# A helical minibinder against acyl carrier protein

The binder covers a patch of acyl carrier protein, from Pseudomonadota, where leucine, phenylalanine and methionine side chains lie among serines and acidic residues. It is a 77-residue minibinder that meets this surface with its second and third helices. All structures here are computed, and each effect on binding is judged from those models rather than measured.

Target sequence: MVLSKEQSGVEARVLSVVTEVLAIEGEPPALESSLIEDLGADSLDRLSLFMALEDEFGDSISEEDAEGLATLRDIVECISGRLGENAVASQS

Starting binder sequence: SFLARAIAERIIRELGIVLERYLGAEDFAPLEARLTKLFFEMERLRPRDEEAWSEARAAFARVLEEMKAHKRRAEAQ

Predicted complex (target, then binder):
């Protein structure tokens, strides 16, 4: 098992939000999928995604973190890191 | 606070300018860049003034959805 239970929970929720916001059909995208190159997200799609992730997880993505978010894995790791400090441990 | 409310009011005003220029002959890319900056500036308000943040966020969401809809129609034409 490569992923912890907490990361898998965040991972599933992120994939759900991404699928809904970007209207992805069929199988869930791989975590290595690039927002721009693989999923075709433009900057408005990214803003919509950040707003939806904020609604889902109750915390904001900082501008500094957002610059480093090229793939779905980057998003999962960013959210897991921020939530792991305060919220993810309490949910599990 | 006075500062958080002043910033929120500025953000809401800037969102109106973005929408107004969008309805003009402006290219989308500069307006998208401006929305991105306003989004992150708005997020800095959250810990300081929930009401100001909420008001700015609602205005932002409306502008964002209008721009997305118009951009998709323009790209389909």
């Amino acid at each position: 098992m490569v992923l912890s239970k907490e990361q898998s929970g965040v991972e599933a929720r992120v994939l759900s939000v991404v699928t809904e916001v970007l209207a992805i059909e069929g199988e869930p995208p791989a975590l290595e999928s690039s927002l721009i190159e693989d999923l075709g997200a433009d900057s408005l799609d990214r803003l919509s995604l950040f707003m939806a992730l904020e609604d889902e997880f109750g915390d904001s993505i900082s501008e500094e973190d957002a610059e480093g978010l090229a793939t779905l894995r980057d998003i999962v790791e960013c959210i897991s890191g921020r939530l792991g400090e305060n919220a993810v441990a309490s949910q599990s | 606070s006075f500062l958080a409310r002043a910033i929120a009011e500025r953000i809401i005003r800037e969102l109106g300018i973005v929408l107004e220029r969008y309805l003009g002959a402006e290219d989308f890319a500069p307006l998208e860049a401006r929305l991105t900056k306003l989004f992150f500036e708005m997020e800095r308000l959250r810990p300081r003034d929930e009401e100001a943040w909420s008001e700015a966020r609602a205005a932002f969401a409306r502008v964002l959805e209008e721009m997305k809809a118009h951009k998709r129609r323009a790209e389909a034409q």

Each variant adds one binder mutation to the working design, the best so far, and is compared with it.

## Helix 1 and the binder's arginines

What happens when L23 in helix 1 becomes lysine?

L23→K is predicted to diminish binding greatly, and the variant cannot be placed reliably on the target. L23 has no lasting contact with the target, so the contacts offer no explanation. The leucine may support the binder's own fold, which a charged side chain could unsettle.

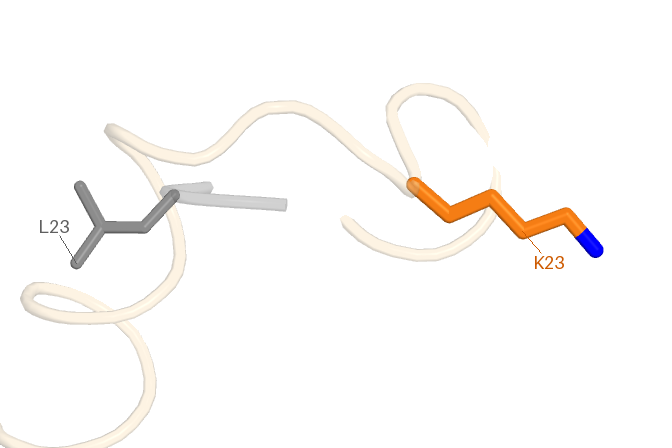
Binder L23→K, overlaid on the earlier pose, with the old side chain gray and the new one orange; target residues, blue in these close-ups, are too distant to appear. Throughout, dashed lines are the polar contacts of just the one model drawn; the text counts only contacts that most of the models share.

How does tryptophan fare in place of R57 in helix 3?

With R57→W, predicted affinity is far lower. The arginine forms salt bridges with target E54 and D55, lies against target M51 and hydrogen-bonds to its backbone. Tryptophan has no charge to offer the two carboxylates, which may be why no dependable pose emerges.

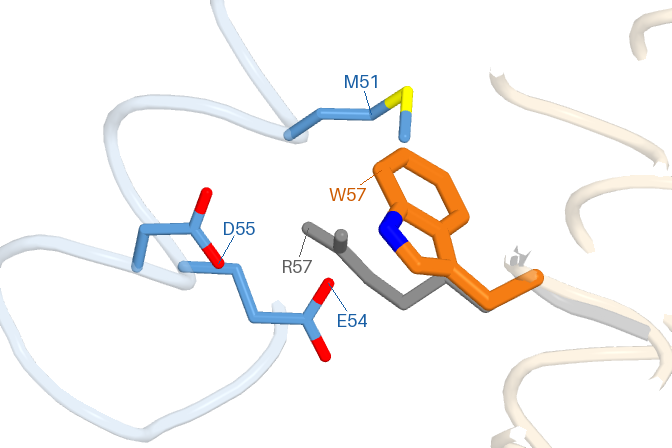
Binder R57→W, overlaid on the earlier pose, with target M51, E54 and D55.

And isoleucine at the same position?

R57→I is predicted to be strongly deleterious too, again leaving the pose uncertain. Isoleucine is hydrophobic but can form neither salt bridges nor a side-chain hydrogen bond. Since a large and a smaller uncharged replacement both fare badly, arginine's charge and reach probably matter here. R57 stays.

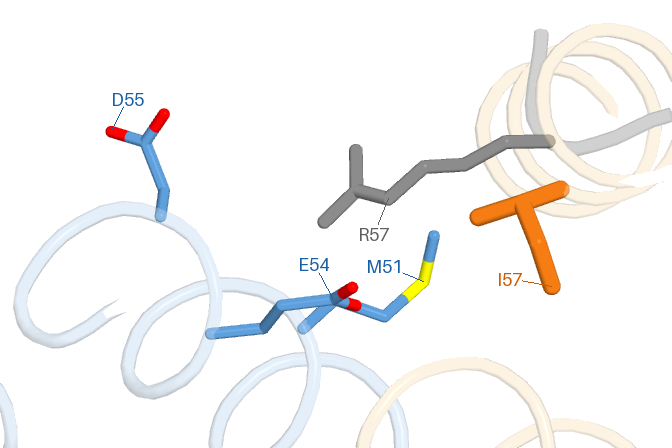
Binder R57→I with target M51, E54 and D55.

What does reversing the charge of R44 in helix 2 do?

R44→E is predicted to boost binding, and this variant becomes the working design. The arginine makes a salt bridge with target E63, whereas the glutamate keeps no regular contact with the target. Losing a salt bridge does not explain a gain, but it suggests that this one is dispensable.

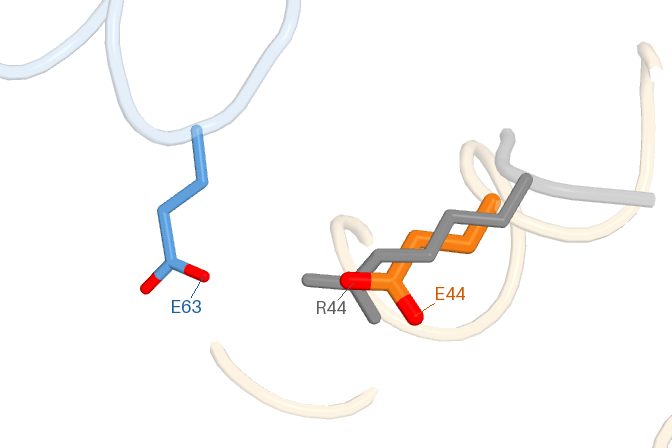
Binder R44→E with target E63.

## The middle of the interface

What if L35 in helix 2 grows into phenylalanine?

Predicted affinity is much lower with L35→F. Both side chains rest on target L47, but the binder shifts. Its helix 1 now meets the target, with I7 on E63, L15 on L44 and E14 hydrogen-bonded to S43. Meanwhile binder E32 leaves target L44, and binder F39 leaves target F50 and M51. The ring may be too bulky for the original arrangement.

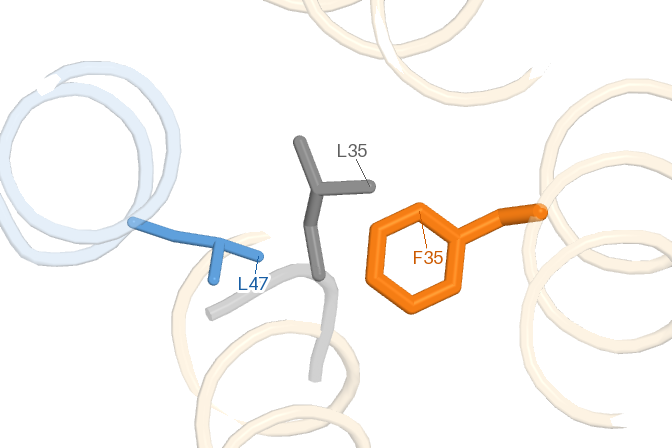
Binder L35→F with target L47, the old binder overlaid on the new pose.

How does the design respond to tyrosine at W53 in helix 3?

W53→Y is predicted to diminish binding sharply, and no convincing pose is found. In the working design the tryptophan only grazes target E54, too little to account for such an effect. Its large ring may instead brace the binder's helices or neighbouring side chains.

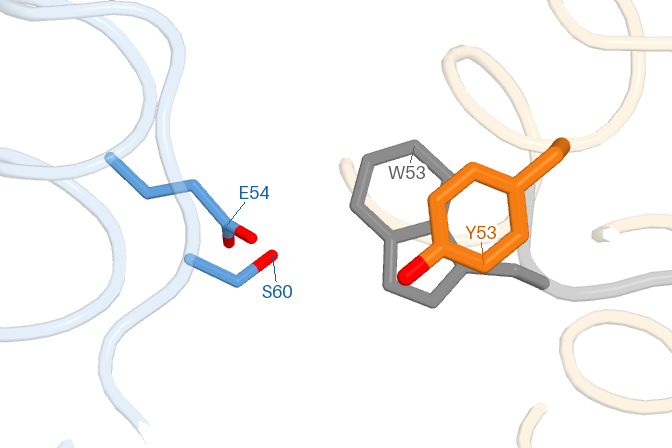
Binder W53→Y, overlaid on the earlier pose, with target E54 and S60.

What follows from exchanging T36 in helix 2 for isoleucine?

The T36→I mutation is predicted to be highly deleterious. Threonine sits against target L47, but isoleucine holds no consistent target contact. The pose moves, separating binder E32 from target L44 and binder F40 from target F50. A greasier side chain might seem suited to a leucine neighbour, yet its extra bulk apparently does not fit.

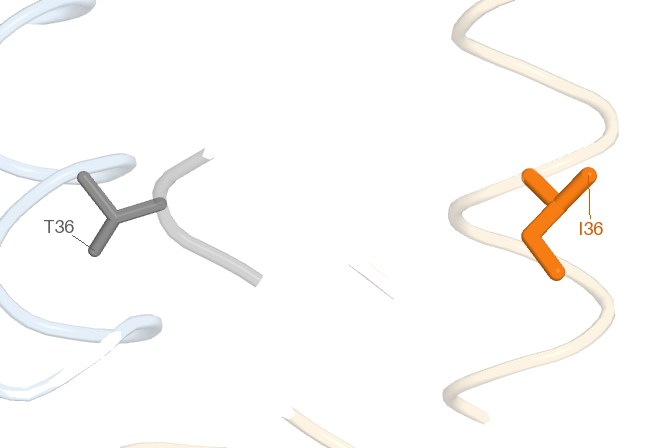
Binder T36→I, the old binder overlaid on the new pose, with no target residue near enough to draw.

## Helix 3 beside the target's D42 to M51

What is the effect of shortening L64 to valine?

L64→V is predicted to be about neutral, so the working design keeps leucine. L64 touches target L44, L47 and S48, while valine touches target M51 instead. The position seems to tolerate a smaller aliphatic residue, perhaps because it still finds a hydrophobic partner.

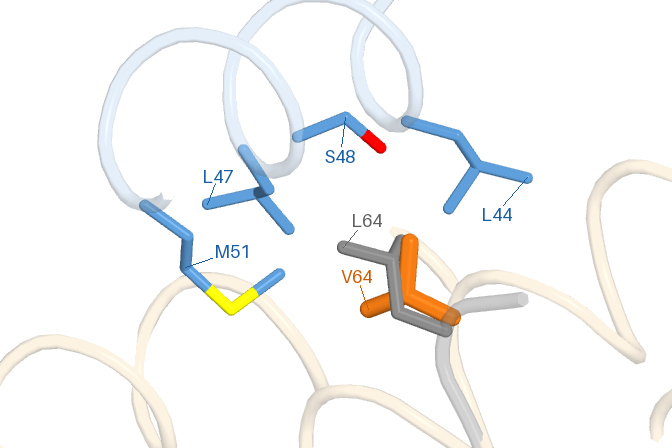
Binder L64→V with target L44, L47, S48 and M51.

What does phenylalanine do in place of K71?

Predicted affinity is lower for K71→F. The lysine forms a salt bridge with D42 in a target loop, and phenylalanine merely brushes that residue. An uncharged ring is a poor partner for a carboxylate, so the lost charge pair is the likely cause.

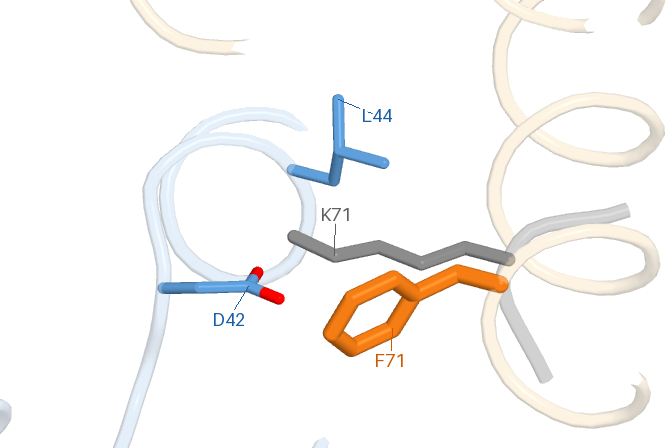
Binder K71→F with target D42 and L44.

And arginine at that position?

K71→R leaves predicted affinity essentially unchanged, and K71 is retained. Arginine preserves the salt bridge with target D42 and also lies against it, without evident benefit. Taken with the phenylalanine variant, this suggests that positive charge counts here, whichever of the two residues supplies it.

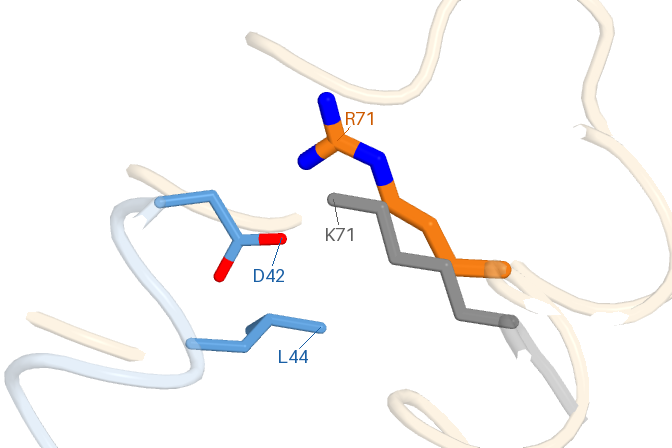
Binder K71→R with target D42 and L44.

## Across the target's central helix and flanking loops

What happens if F39 in helix 2 becomes glutamate?

F39→E is predicted to diminish binding severely. The phenylalanine spans target L47, F50 and M51, of which glutamate reaches only L47. Neighbouring binder F40 also loses target F50, S62 and A66. Putting a charge on this hydrophobic patch probably disrupts the packing of both rings' sites at once.

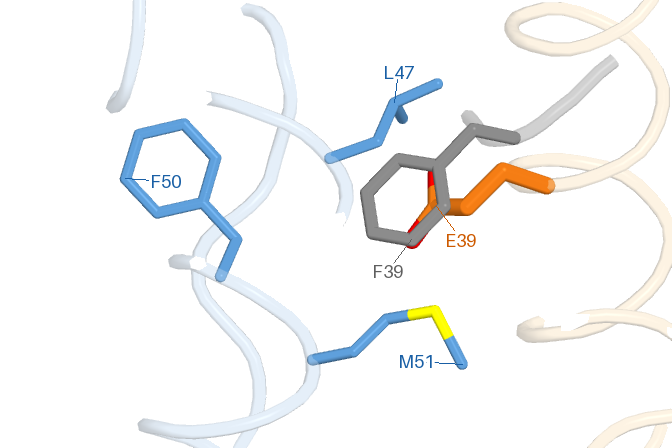
Binder F39→E with target L47, F50 and M51.

How does swapping E32 in helix 2 for arginine turn out?

E32→R is predicted to be deleterious. The glutamate lies near the like-charged target D42, but it also nestles against target S43 and L44. Arginine makes only a glancing contact with S43 and no salt bridge with D42. The lost packing seems to outweigh any relief from repulsion.

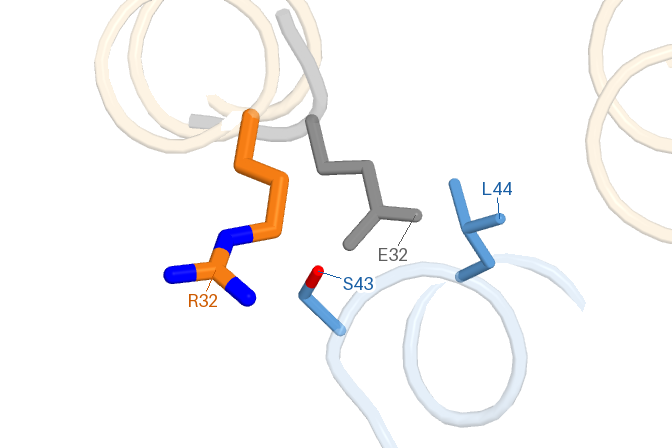
Binder E32→R with target S43 and L44.

What about leucine in place of K68 in helix 3?

With K68→L, predicted affinity is lower. Lysine lies along target L44 and S48 and hydrogen-bonds to S48, whereas leucine keeps only L44. Elsewhere, binder F28 gains target S43 and L44, and binder L64 trades target L44 for M51. Binder E32 and F40 lose target L44 and F50, respectively. The lysine's polar tip may help hold the helices in register.

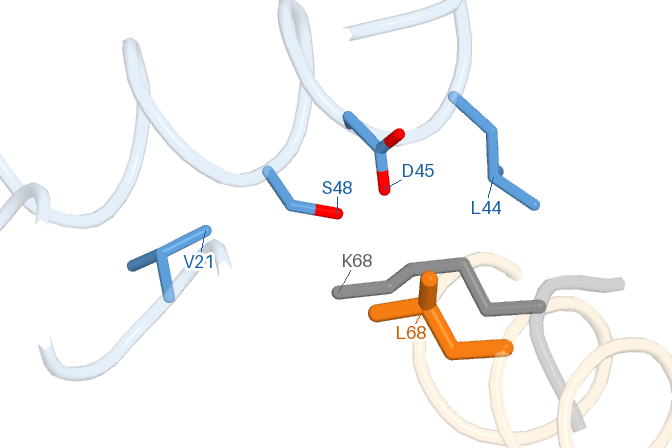
Binder K68→L with target V21, L44, D45 and S48.

What comes of changing R46, in helix 2, to histidine?

R46→H is predicted to diminish binding by a wide margin, with no trustworthy placement on the target. Arginine forms a salt bridge with target E54 and a hydrogen bond with target S60. Histidine is shorter and mostly uncharged at neutral pH, so it probably cannot stand in for these interactions.

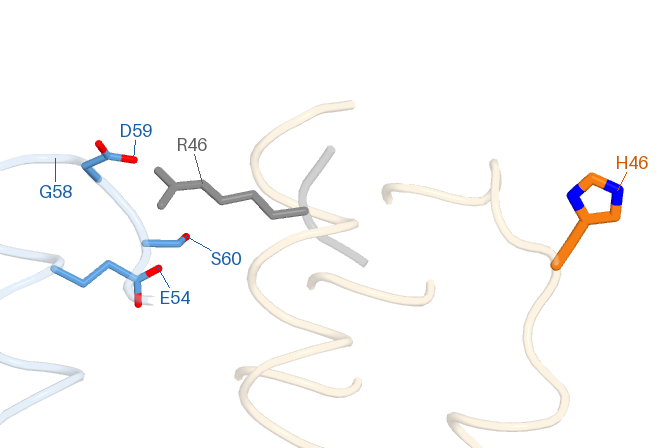
Binder R46→H, overlaid on the earlier pose, with target E54, G58, D59 and S60.

What does adding a hydroxyl to F40 in helix 2 change?

F40→Y is predicted to be roughly neutral and is not carried forward. Phenylalanine contacts target F50, S62, E63 and A66, while tyrosine retains just S62 and E63. These polar neighbours may accommodate the hydroxyl well enough to offset the reduced hydrophobic contact.

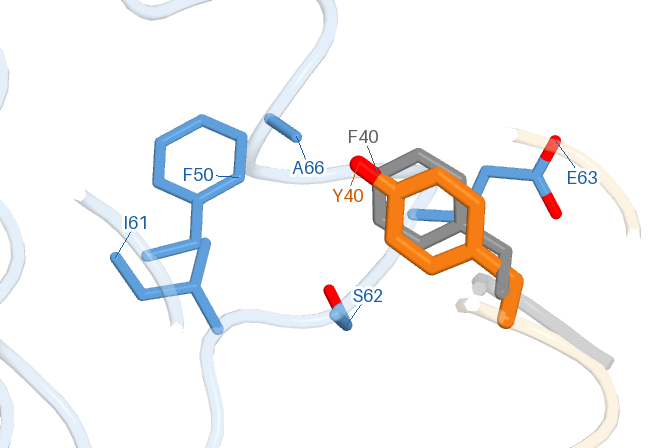
Binder F40→Y with target F50, I61, S62, E63 and A66.

## Helix 3 and the edge near the target's E54

How does tyrosine fare at L64 in helix 3?

Predicted affinity is far lower with L64→Y, and the model settles on no reliable pose. Leucine fits against target L44, L47 and S48. Given that valine is tolerated, the likely difficulty is that tyrosine is too large or too polar for this space.

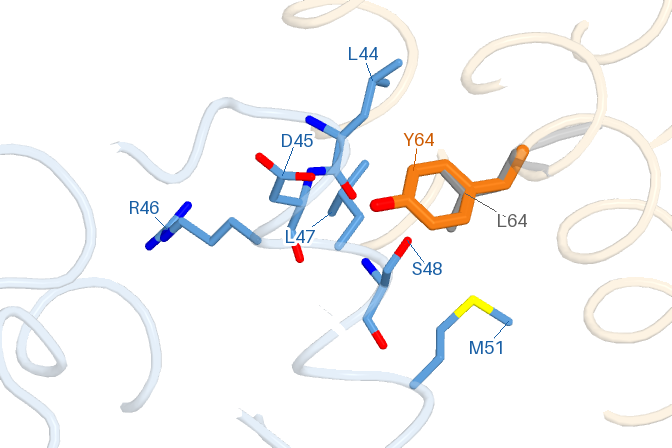
Binder L64→Y, overlaid on the earlier pose, with target L44, D45, R46, L47, S48 and M51.

What happens when A59 in helix 3 becomes valine?

A59→V is predicted to be beneficial, and it joins R44→E in the working design. Neither alanine nor valine makes sustained contact with the target, so the gain has no direct explanation at the interface. Valine might improve packing within the binder, next to F60, which rests on target L47 and M51.

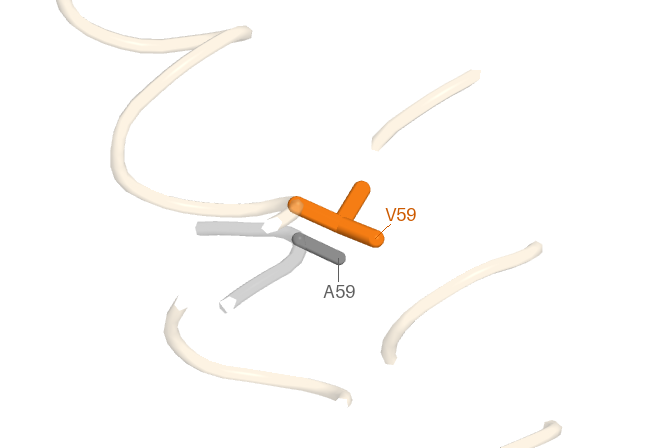
Binder A59→V, with no target residue near enough to draw.

What does arginine do in place of E43 in helix 2?

E43→R is predicted to diminish binding. The glutamate sits near the like-charged target E54. Arginine instead lies against E54, forms a salt bridge with it and hydrogen-bonds to the backbone of target I61. However, binder R46 loses its own bridge to E54, and binder F60 loses target L47. The new arginine appears to compete for a partner that is already taken.

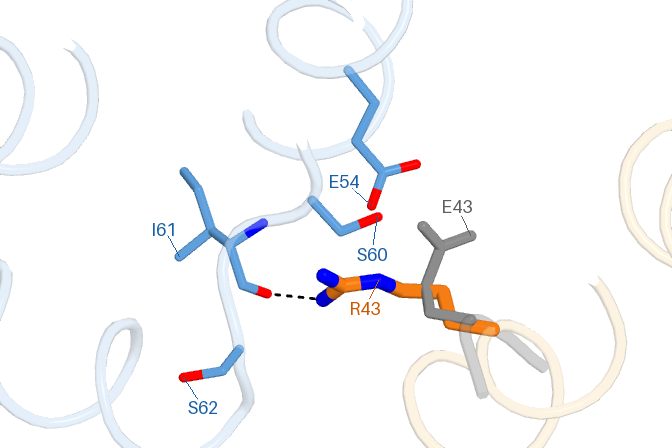
Binder E43→R with target E54, S60, I61 and S62.

## What the target asks of a binder

The best design overall carries R44→E and A59→V. Its predicted affinity is much higher than that of the starting design, and its interface is modelled with confidence, although neither mutated residue steadily touches the target.

Final binder sequence: SFLARAIAERIIRELGIVLERYLGAEDFAPLEARLTKLFFEMEELRPRDEEAWSEARAVFARVLEEMKAHKRRAEAQ

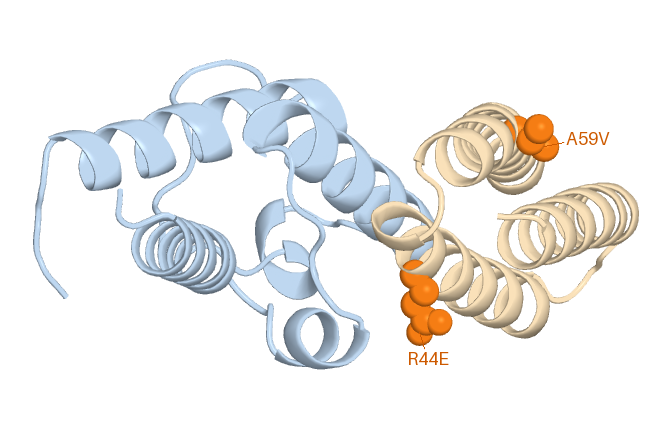
The final complex, with the target pale blue, the binder pale orange and the side chains that differ from the start as orange spheres.

The predictions favor a closely fitted hydrophobic centre over target L44, L47, F50 and M51. Binder L35, F39, F40, F60 and L64 supply most of it, with M67 also on target L44 in the final model. Position 39 favors phenylalanine over a charged residue, position 40 accepts phenylalanine or tyrosine, and position 64 accepts leucine or valine. Larger side chains at 35, 36 and 64 are best avoided.

Around that centre, the predictions favor specific polar partners: binder R57 for target E54 and D55, binder R46 for target E54, and lysine or arginine at 71 for target D42. Binder K68 and E32 hydrogen-bond to target S48 and S43, respectively, while both lie against target L44.

Although this surface is acidic, the predictions do not favor adding positive charge indiscriminately, as glutamate outperforms arginine at binder positions 32, 43 and 44. They also favor keeping L23 and W53 and placing valine at 59, positions with little or no target contact that may matter through the binder's own shape.